The target is the cold shock-like protein CspA from Rickettsia conorii: MATNIVGKVKWYNSTKNFGFIEQDNGGKDVFVHKSAVDAAGLHSLEEGQDVIFDLEEKQGKAYAVNLRIK

The starting binder is a nanobody, numbered sequentially rather than by an antibody scheme: EVQLVESGGGLVQPGGSLRLSCAASGFTVDDYLMGWFRQAPGQEREFVALIYPLRGYTDYSDSARGRFTISRDNAKNTVYLQMNSLKPEDTGVYFCAARDLSGDEFNGDYDYWGQGTQVTVSS

Backbone model:
Amino acid sequence: MATNIVGKVKWYNSTKNFGFIEQDNGGKDVFVHKSAVDAAGLHSLEEGQDVIFDLEEKQGKAYAVNLRIK
Amino acid sequence: EVQLVESGGGLVQPGGSLRLSCAASGFTVDDYLMGWFRQAPGQEREFVALIYPLRGYTDYSDSARGRFTISRDNAKNTVYLQMNSLKPEDTGVYFCAARDLSGDEFNGDYDYWGQGTQVTVSS
């Protein structure tokens, strides 16, 4: 499990409850669900927002957890 | 009622190709995270490929990357797995799976699974 990954929100669709984060290190875009956004105390994410997160993987899905604003 | 019906499996020689189909009913495939998994006898079901709704982001297992392509046809409400350069190690039952993203919670589990289609790669 990778931790403290720095990234930038590529896009987030609040109607569909998910988006993707571009990793600063040039890695693969990371899926982020509304559940992580809510857990961070946020209503939504804006394109270009700097974030920090941990990476979790289950059944082929790699996704952001422990999301927080940088 | 949600149903996922896989088809397109069969017997193929090494190096051959197959295209699997997953016909969905009860939901729109562009609203769900859709995935393909496979299971060989005596082994755990393993991830092969997934496609996210909307913009069509995809991901693949290391063994599938470069050889398999997942795609979606919204008009037919169907997800495909194009499998090229098949190897005996690809033999197994291939399952389609779907995850509803509309809820307040998310984990890595899938909500619905098909019954599977057999793929056999044999020289």
């Amino acid at each position: 499990m990778a931790t403290n990954i720095v990234g930038k929100v590529k896009w987030y669709n609040s109607t569909k409850n998910f988006g993707f984060i571009e990793q600063d290190n040039g890695g693969k875009d990371v899926f982020v669900h509304k559940s992580a956004v809510d857990a961070a105390g946020l209503h939504s994410l804006e394109e270009g927002q700097d974030v920090i997160f941990d990476l979790e993987e289950k059944q082929g899905k790699a996704y952001a957890v422990n999301l927080r604003i940088k | 009622e949600v149903q996922l019906v896989e088809s397109g499996g069969g017997l193929v020689q090494p190096g051959g190709s197959l295209r699997l189909s997953c016909a969905a009913s009860g939901f729109t495939v562009d609203d769900y995270l859709m995935g393909w998994f496979r299971q060989a006898p005596g082994q755990e079901r393993e991830f092969v490929a997934l496609i996210y709704p909307l913009r069509g982001y995809t991901d693949y297992s290391d063994s599938a990357r470069g050889r398999f392509t997942i795609s979606r046809d919204n008009a037919k409400n169907t997800v495909y797995l194009q499998m090229n350069s098949l190897k005996p190690e690809d033999t197994g039952v291939y399952f389609c799976a779907a995850r509803d993203l509309s809820g307040d919670e998310f984990n890595g589990d899938y909500d619905y699974w098909g019954q599977g289609t057999q793929v056999t790669v044999s020289s």

All structures and outcomes here are computed, and none has been checked by experiment.

Problem: The first trial changes the binder from Y to V at position 52 and P to F at position 53. Y52 rests against target F20 and F31, and P53 against target F18. What does shifting the aromatic ring along by one position do?

Solution: Predicted binding is weaker, so the starting design remains the parent sequence. Both new residues touch target F18, and F53 also reaches target K16. Losing the tyrosine's contact with two aromatic rings is a plausible cost.

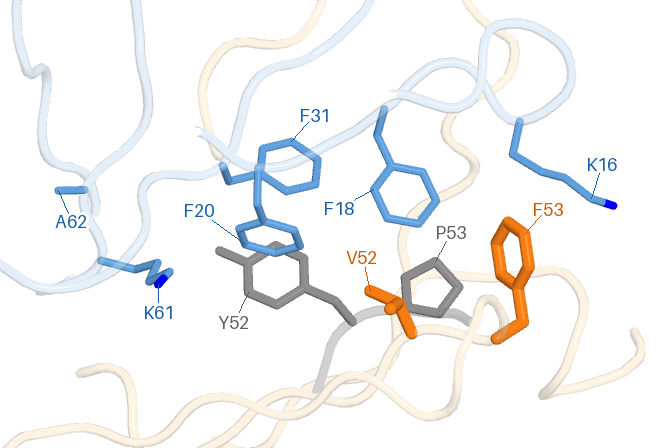
Y to V at position 52 and P to F at position 53, with old side chains gray, new ones orange, and target residues including F18, F20 and F31 blue. Only one of the repeated predictions is pictured each time, with dashes for its possible hydrogen bonds; the description keeps to bonds found in a majority of the models.

Problem: Binder Y57 hydrogen-bonds to target W11 and lies against W11, F20 and D29, while binder F106 contacts target F31, H33, K61 and Y63. How do Y to N at position 57 and F to Y at position 106 fare?

Solution: Computed binding goes down sharply, and the pair is dropped. The binder cannot be placed reliably, so no contacts explain the loss.

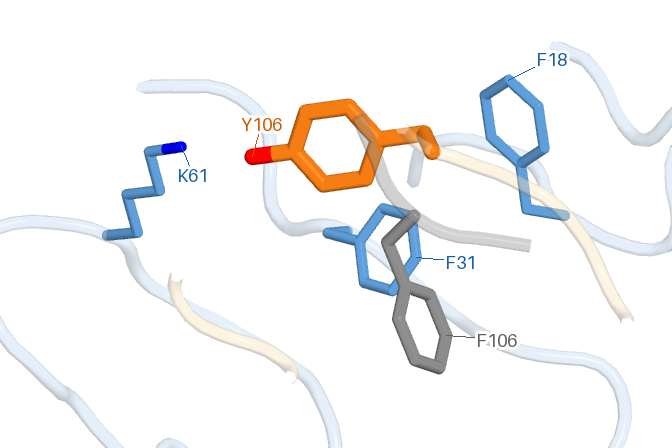
F to Y at position 106, with the old binder overlaid on the new pose near target F18, F31 and K61.

Problem: Next come Y to M at position 52 and S to Y at position 102. The tyrosine covers target F20 and F31, and the serine has a backbone hydrogen bond to target N17. What follows?

Solution: The pair is predicted to be severely damaging and is discarded. With no trustworthy model of the complex, the cause stays open.

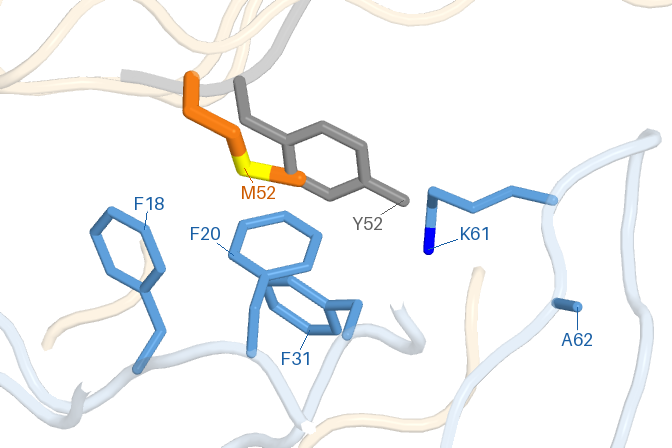
Y to M at position 52, near target F18, F20 and F31.

Problem: Binder R99 has no consistent target contact, and binder E105 only grazes target H33 and S35. What comes of R to E at position 99 with E to T at position 105?

Solution: Predicted binding is stronger, and both replacements enter the parent sequence. E99 forms a salt bridge with target K61, while T105 just brushes target H33. Swapping a positive charge for a negative one beside a lysine is the likeliest explanation, though neither replacement is tested alone.

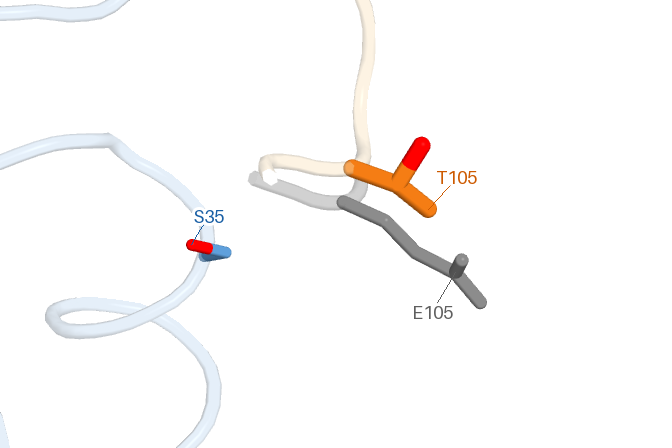
E to T at position 105, near target S35.

Problem: This trial makes S to L at position 102 and F to Q at position 106. The serine has its backbone bond to target N17, and the phenylalanine sits among target F31, H33, K61 and Y63. How does the interface respond?

Solution: Computed binding goes down, and the parent sequence stands. L102 leans on target K16 and N17, but Q106 makes only a glancing contact with target K58. A flexible amide probably substitutes poorly for a ring in this aromatic patch.

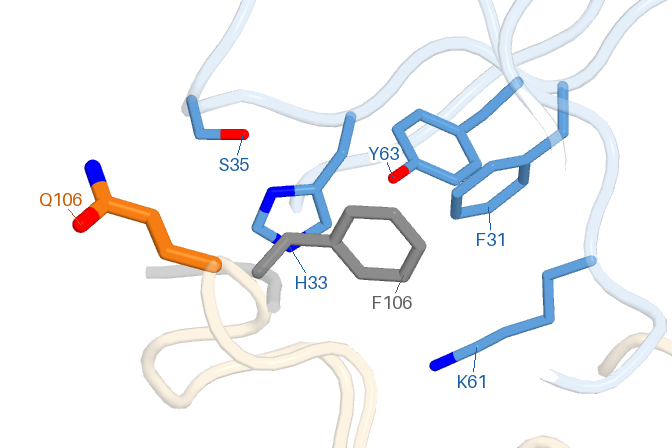
F to Q at position 106, with target F31, H33, K61 and Y63.

Problem: Binder Y57 now hydrogen-bonds to target K10, W11 and D29 and touches F20. Binder G103 has backbone bonds to target N17 and H33. What about Y to N at position 57 with G to R at position 103?

Solution: The combination is predicted to be beneficial and is carried forward. N57 retains only the contact with target F20, and R103 only the bond to target H33, so the contacts do not readily explain the gain. The same asparagine appears in the second trial, which casts suspicion on its partner there, binder Y106.

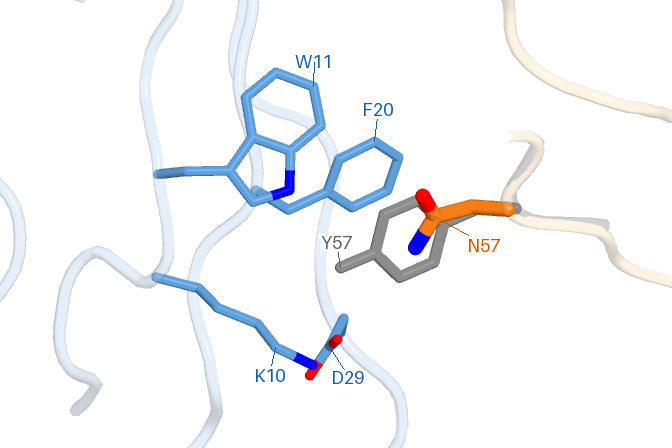
Y to N at position 57, with target K10, W11, F20 and D29.

Problem: Binder N57 touches target F20, and binder E99 pairs with target K61. What is the effect of N to I at position 57 and E to R at position 99?

Solution: Predicted binding is far weaker, and neither is kept. No dependable pose emerges, although giving up the salt bridge may contribute.

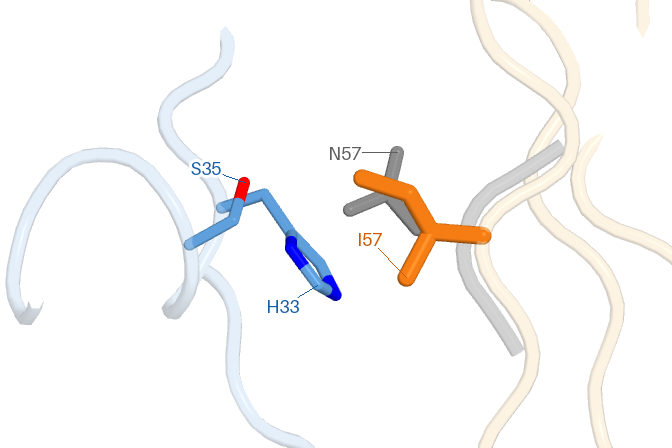
N to I at position 57, with the old binder overlaid on the new pose and target H33 and S35 drawn.

Problem: Consider E to D at position 99 and R to H at position 103. The glutamate bridges to target K61, and the arginine has a backbone bond to target H33. Do these replacements matter?

Solution: They are predicted to be deleterious and are set aside. D99 preserves the salt bridge, but H103 loses the backbone bond and only skims target N17 and H33. That lost bond may be responsible, though the shorter acid could share the blame.

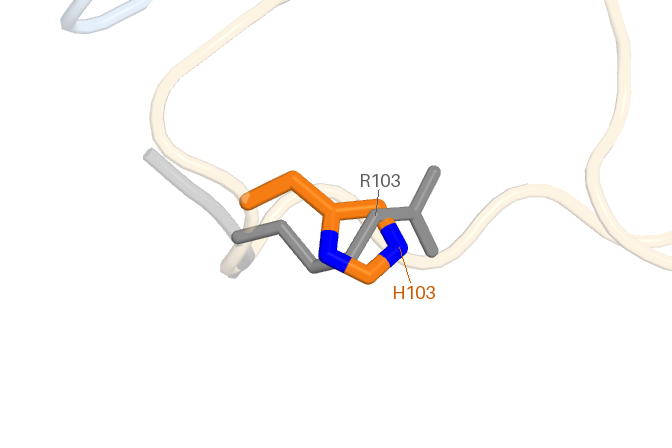
R to H at position 103, with no target residue close enough to draw.

Problem: Binder D109 makes a salt bridge with target K58 and a hydrogen bond to target Q59. What does D to R at position 109 do on its own?

Solution: It is predicted to weaken binding, so aspartate stays. Both interactions disappear, and R109 puts a positive charge beside target K58. This single replacement suggests that the position is best served by an acid.

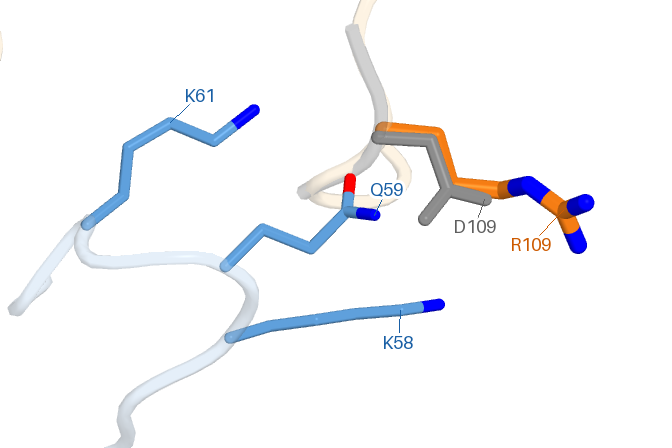
D to R at position 109, with target K58, Q59 and K61.

Problem: Binder R55 lies against target W11, and binder N57 against target F20. How does R to G at position 55 work alongside N to R at position 57?

Solution: The pair is predicted to be neutral, and the parent sequence is unchanged. G55 has no lasting contact, while R57 still touches target F20 and gains a salt bridge with target D29, but also approaches the positive target K10. Gains and losses may cancel.

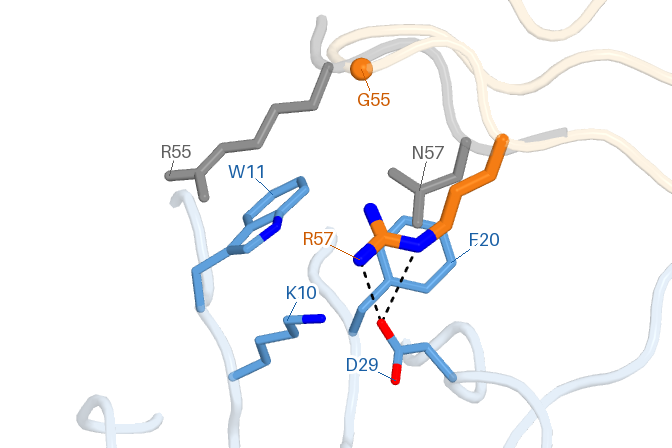
R to G at position 55 and N to R at position 57, with target K10, W11, F20 and D29.

Problem: Binder N107 has a backbone hydrogen bond to target K58. What happens with N to S at position 107?

Solution: Computed binding goes up slightly, and serine joins the parent sequence. The bond persists and nothing else changes, so the contacts leave this small gain unexplained.

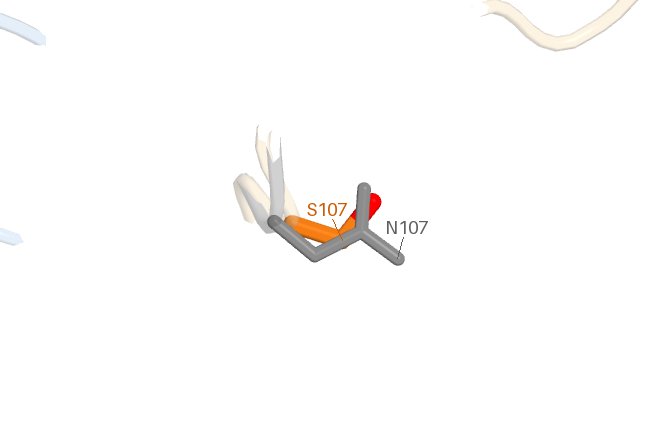
N to S at position 107, with no target residue close enough to draw.

Problem: The replacement R to M at position 55 removes a charge from the side chain resting on target W11. Does that make a difference?

Solution: It is predicted to be tolerated, with no clear gain, and arginine stays. M55 rests on the same tryptophan, suggesting that the positive charge is dispensable.

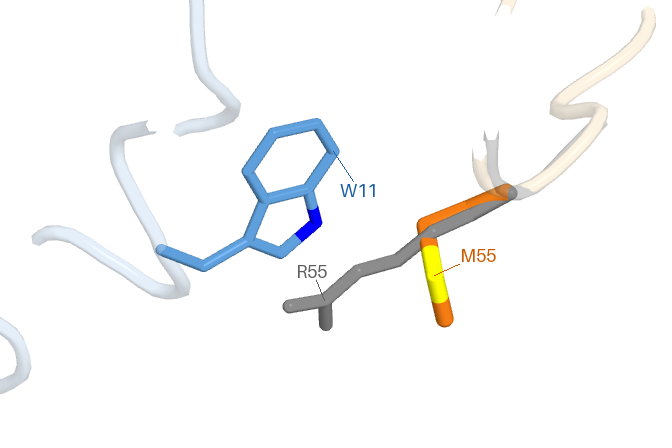
R to M at position 55, beside target W11.

Problem: Binder F106 contacts target F31, H33, K61 and Y63, while binder Y110 lies on target Q59 and hydrogen-bonds to its backbone. What results from F to Y at position 106 and Y to Q at position 110?

Solution: Computed binding drops steeply, and both are rejected. Y106 keeps the aromatic contacts and both new residues hydrogen-bond to target K61, but position 110 lets go of target Q59. The new bonds may not repay the lost packing, since polar groups must shed water to form them.

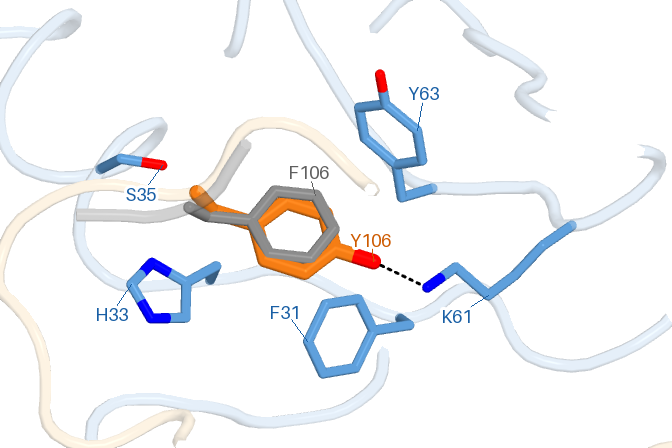
F to Y at position 106, with target F31, H33, K61 and Y63.

Problem: Binder D104 lightly brushes target N17, H33, K34 and S35, whereas binder D109 bonds to target K58 and Q59. What if both acids go, through D to Q at position 104 and D to L at position 109?

Solution: The trial is predicted to be damaging, and both aspartates remain. Q104 settles against target K34 and L109 against target K58. Leucine cannot pair with a charge, so the missing salt bridge is again a likely cost.

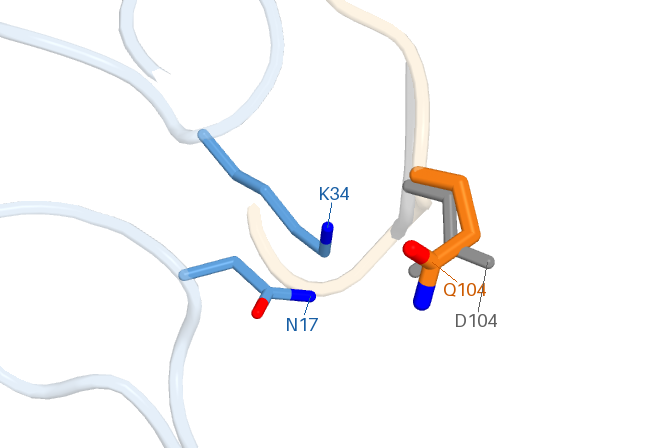
D to Q at position 104, with target N17 and K34.

Problem: Binder L54 nestles against target W11, K16 and F18, and binder Y110 holds target Q59. How do L to Q at position 54 and Y to Q at position 110 compare?

Solution: Predicted binding is much weaker, leaving the parent sequence intact. Q54 touches target W11 and hydrogen-bonds to N13, but leaves K16 and F18. Q110 bonds to target Q59 without the ring's packing. Trading nonpolar contact for hydrogen bonds again seems unfavorable, though the two effects cannot be separated.

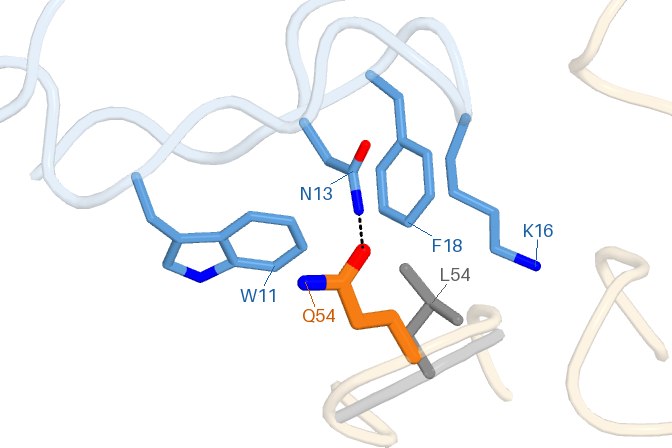
L to Q at position 54, with target W11, N13, K16 and F18.

Problem: Binder L101 touches target F31 and has a backbone bond to target H33, and binder D109 engages target K58 and Q59. Where do L to M at position 101 and D to T at position 109 lead?

Solution: They are predicted to be strongly deleterious and are not retained. M101 reproduces the leucine's contacts, but T109 trades both of the aspartate's for a backbone bond to target K61. That makes position 109 the likelier cause.

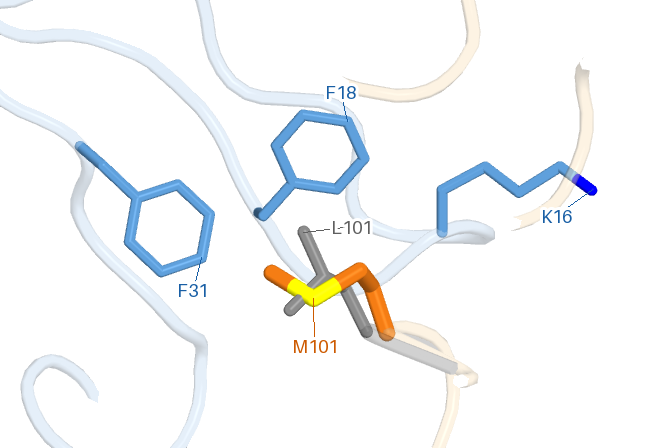
L to M at position 101, with target K16, F18 and F31.

Problem: Binder N57 meets target F20, and binder S107 has a backbone bond to target K58. What do N to Q at position 57 and S to P at position 107 bring?

Solution: Computed binding goes down, so neither is adopted. Q57 still meets target F20, while P107 presses on target K58 and Y63 but loses the hydrogen bond. Proline restricts the backbone and lacks an amide hydrogen, either of which could matter here.

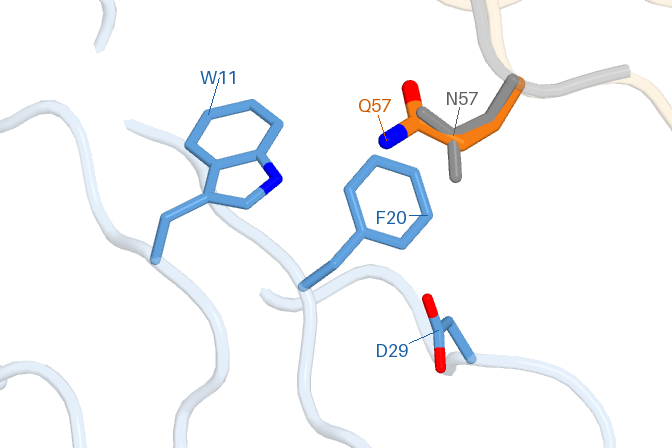
N to Q at position 57, with target W11, F20 and D29.

The best design carries N57, E99, R103, T105 and S107, and its predicted binding is far stronger than that of the starting nanobody: EVQLVESGGGLVQPGGSLRLSCAASGFTVDDYLMGWFRQAPGQEREFVALIYPLRGNTDYSDSARGRFTISRDNAKNTVYLQMNSLKPEDTGVYFCAAEDLSRDTFSGDYDYWGQGTQVTVSS

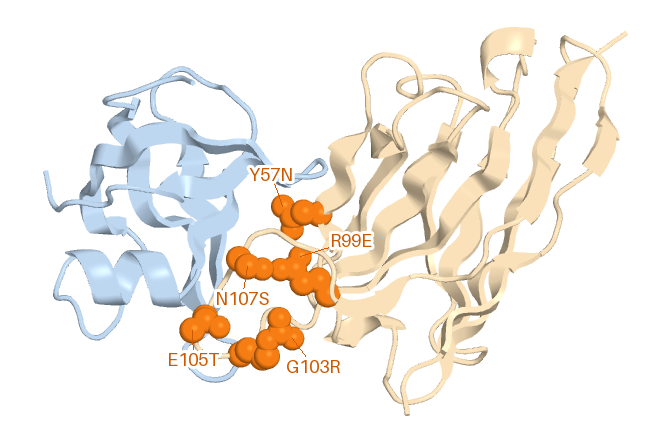
The final complex, with the target pale blue, the binder pale orange, and side chains that differ from the start as orange spheres.

The predictions favor a binder that covers this target's aromatic surface with rings and nonpolar side chains. Binder Y52 lies on target F20 and F31, binder L54 on target W11 and F18, and binder F106 on target F31, H33 and Y63, while binder Y110 covers target Q59. Every trial that alters one of these lowers computed binding, although all involve paired replacements.

They also favor acids facing the target's lysines: binder D109 for target K58, the best-isolated case, and binder E99 for target K61. Backbone hydrogen bonds from binder positions 101 to 103, 107 and 108 complete the modelled grip, with serine slightly preferred to asparagine at 107. Binder positions 55 and 57 appear more permissive. The predictions argue against positive charge at binder positions 99 and 109, proline at 107, glutamine in place of the large packing residues, and even an added hydroxyl at 106.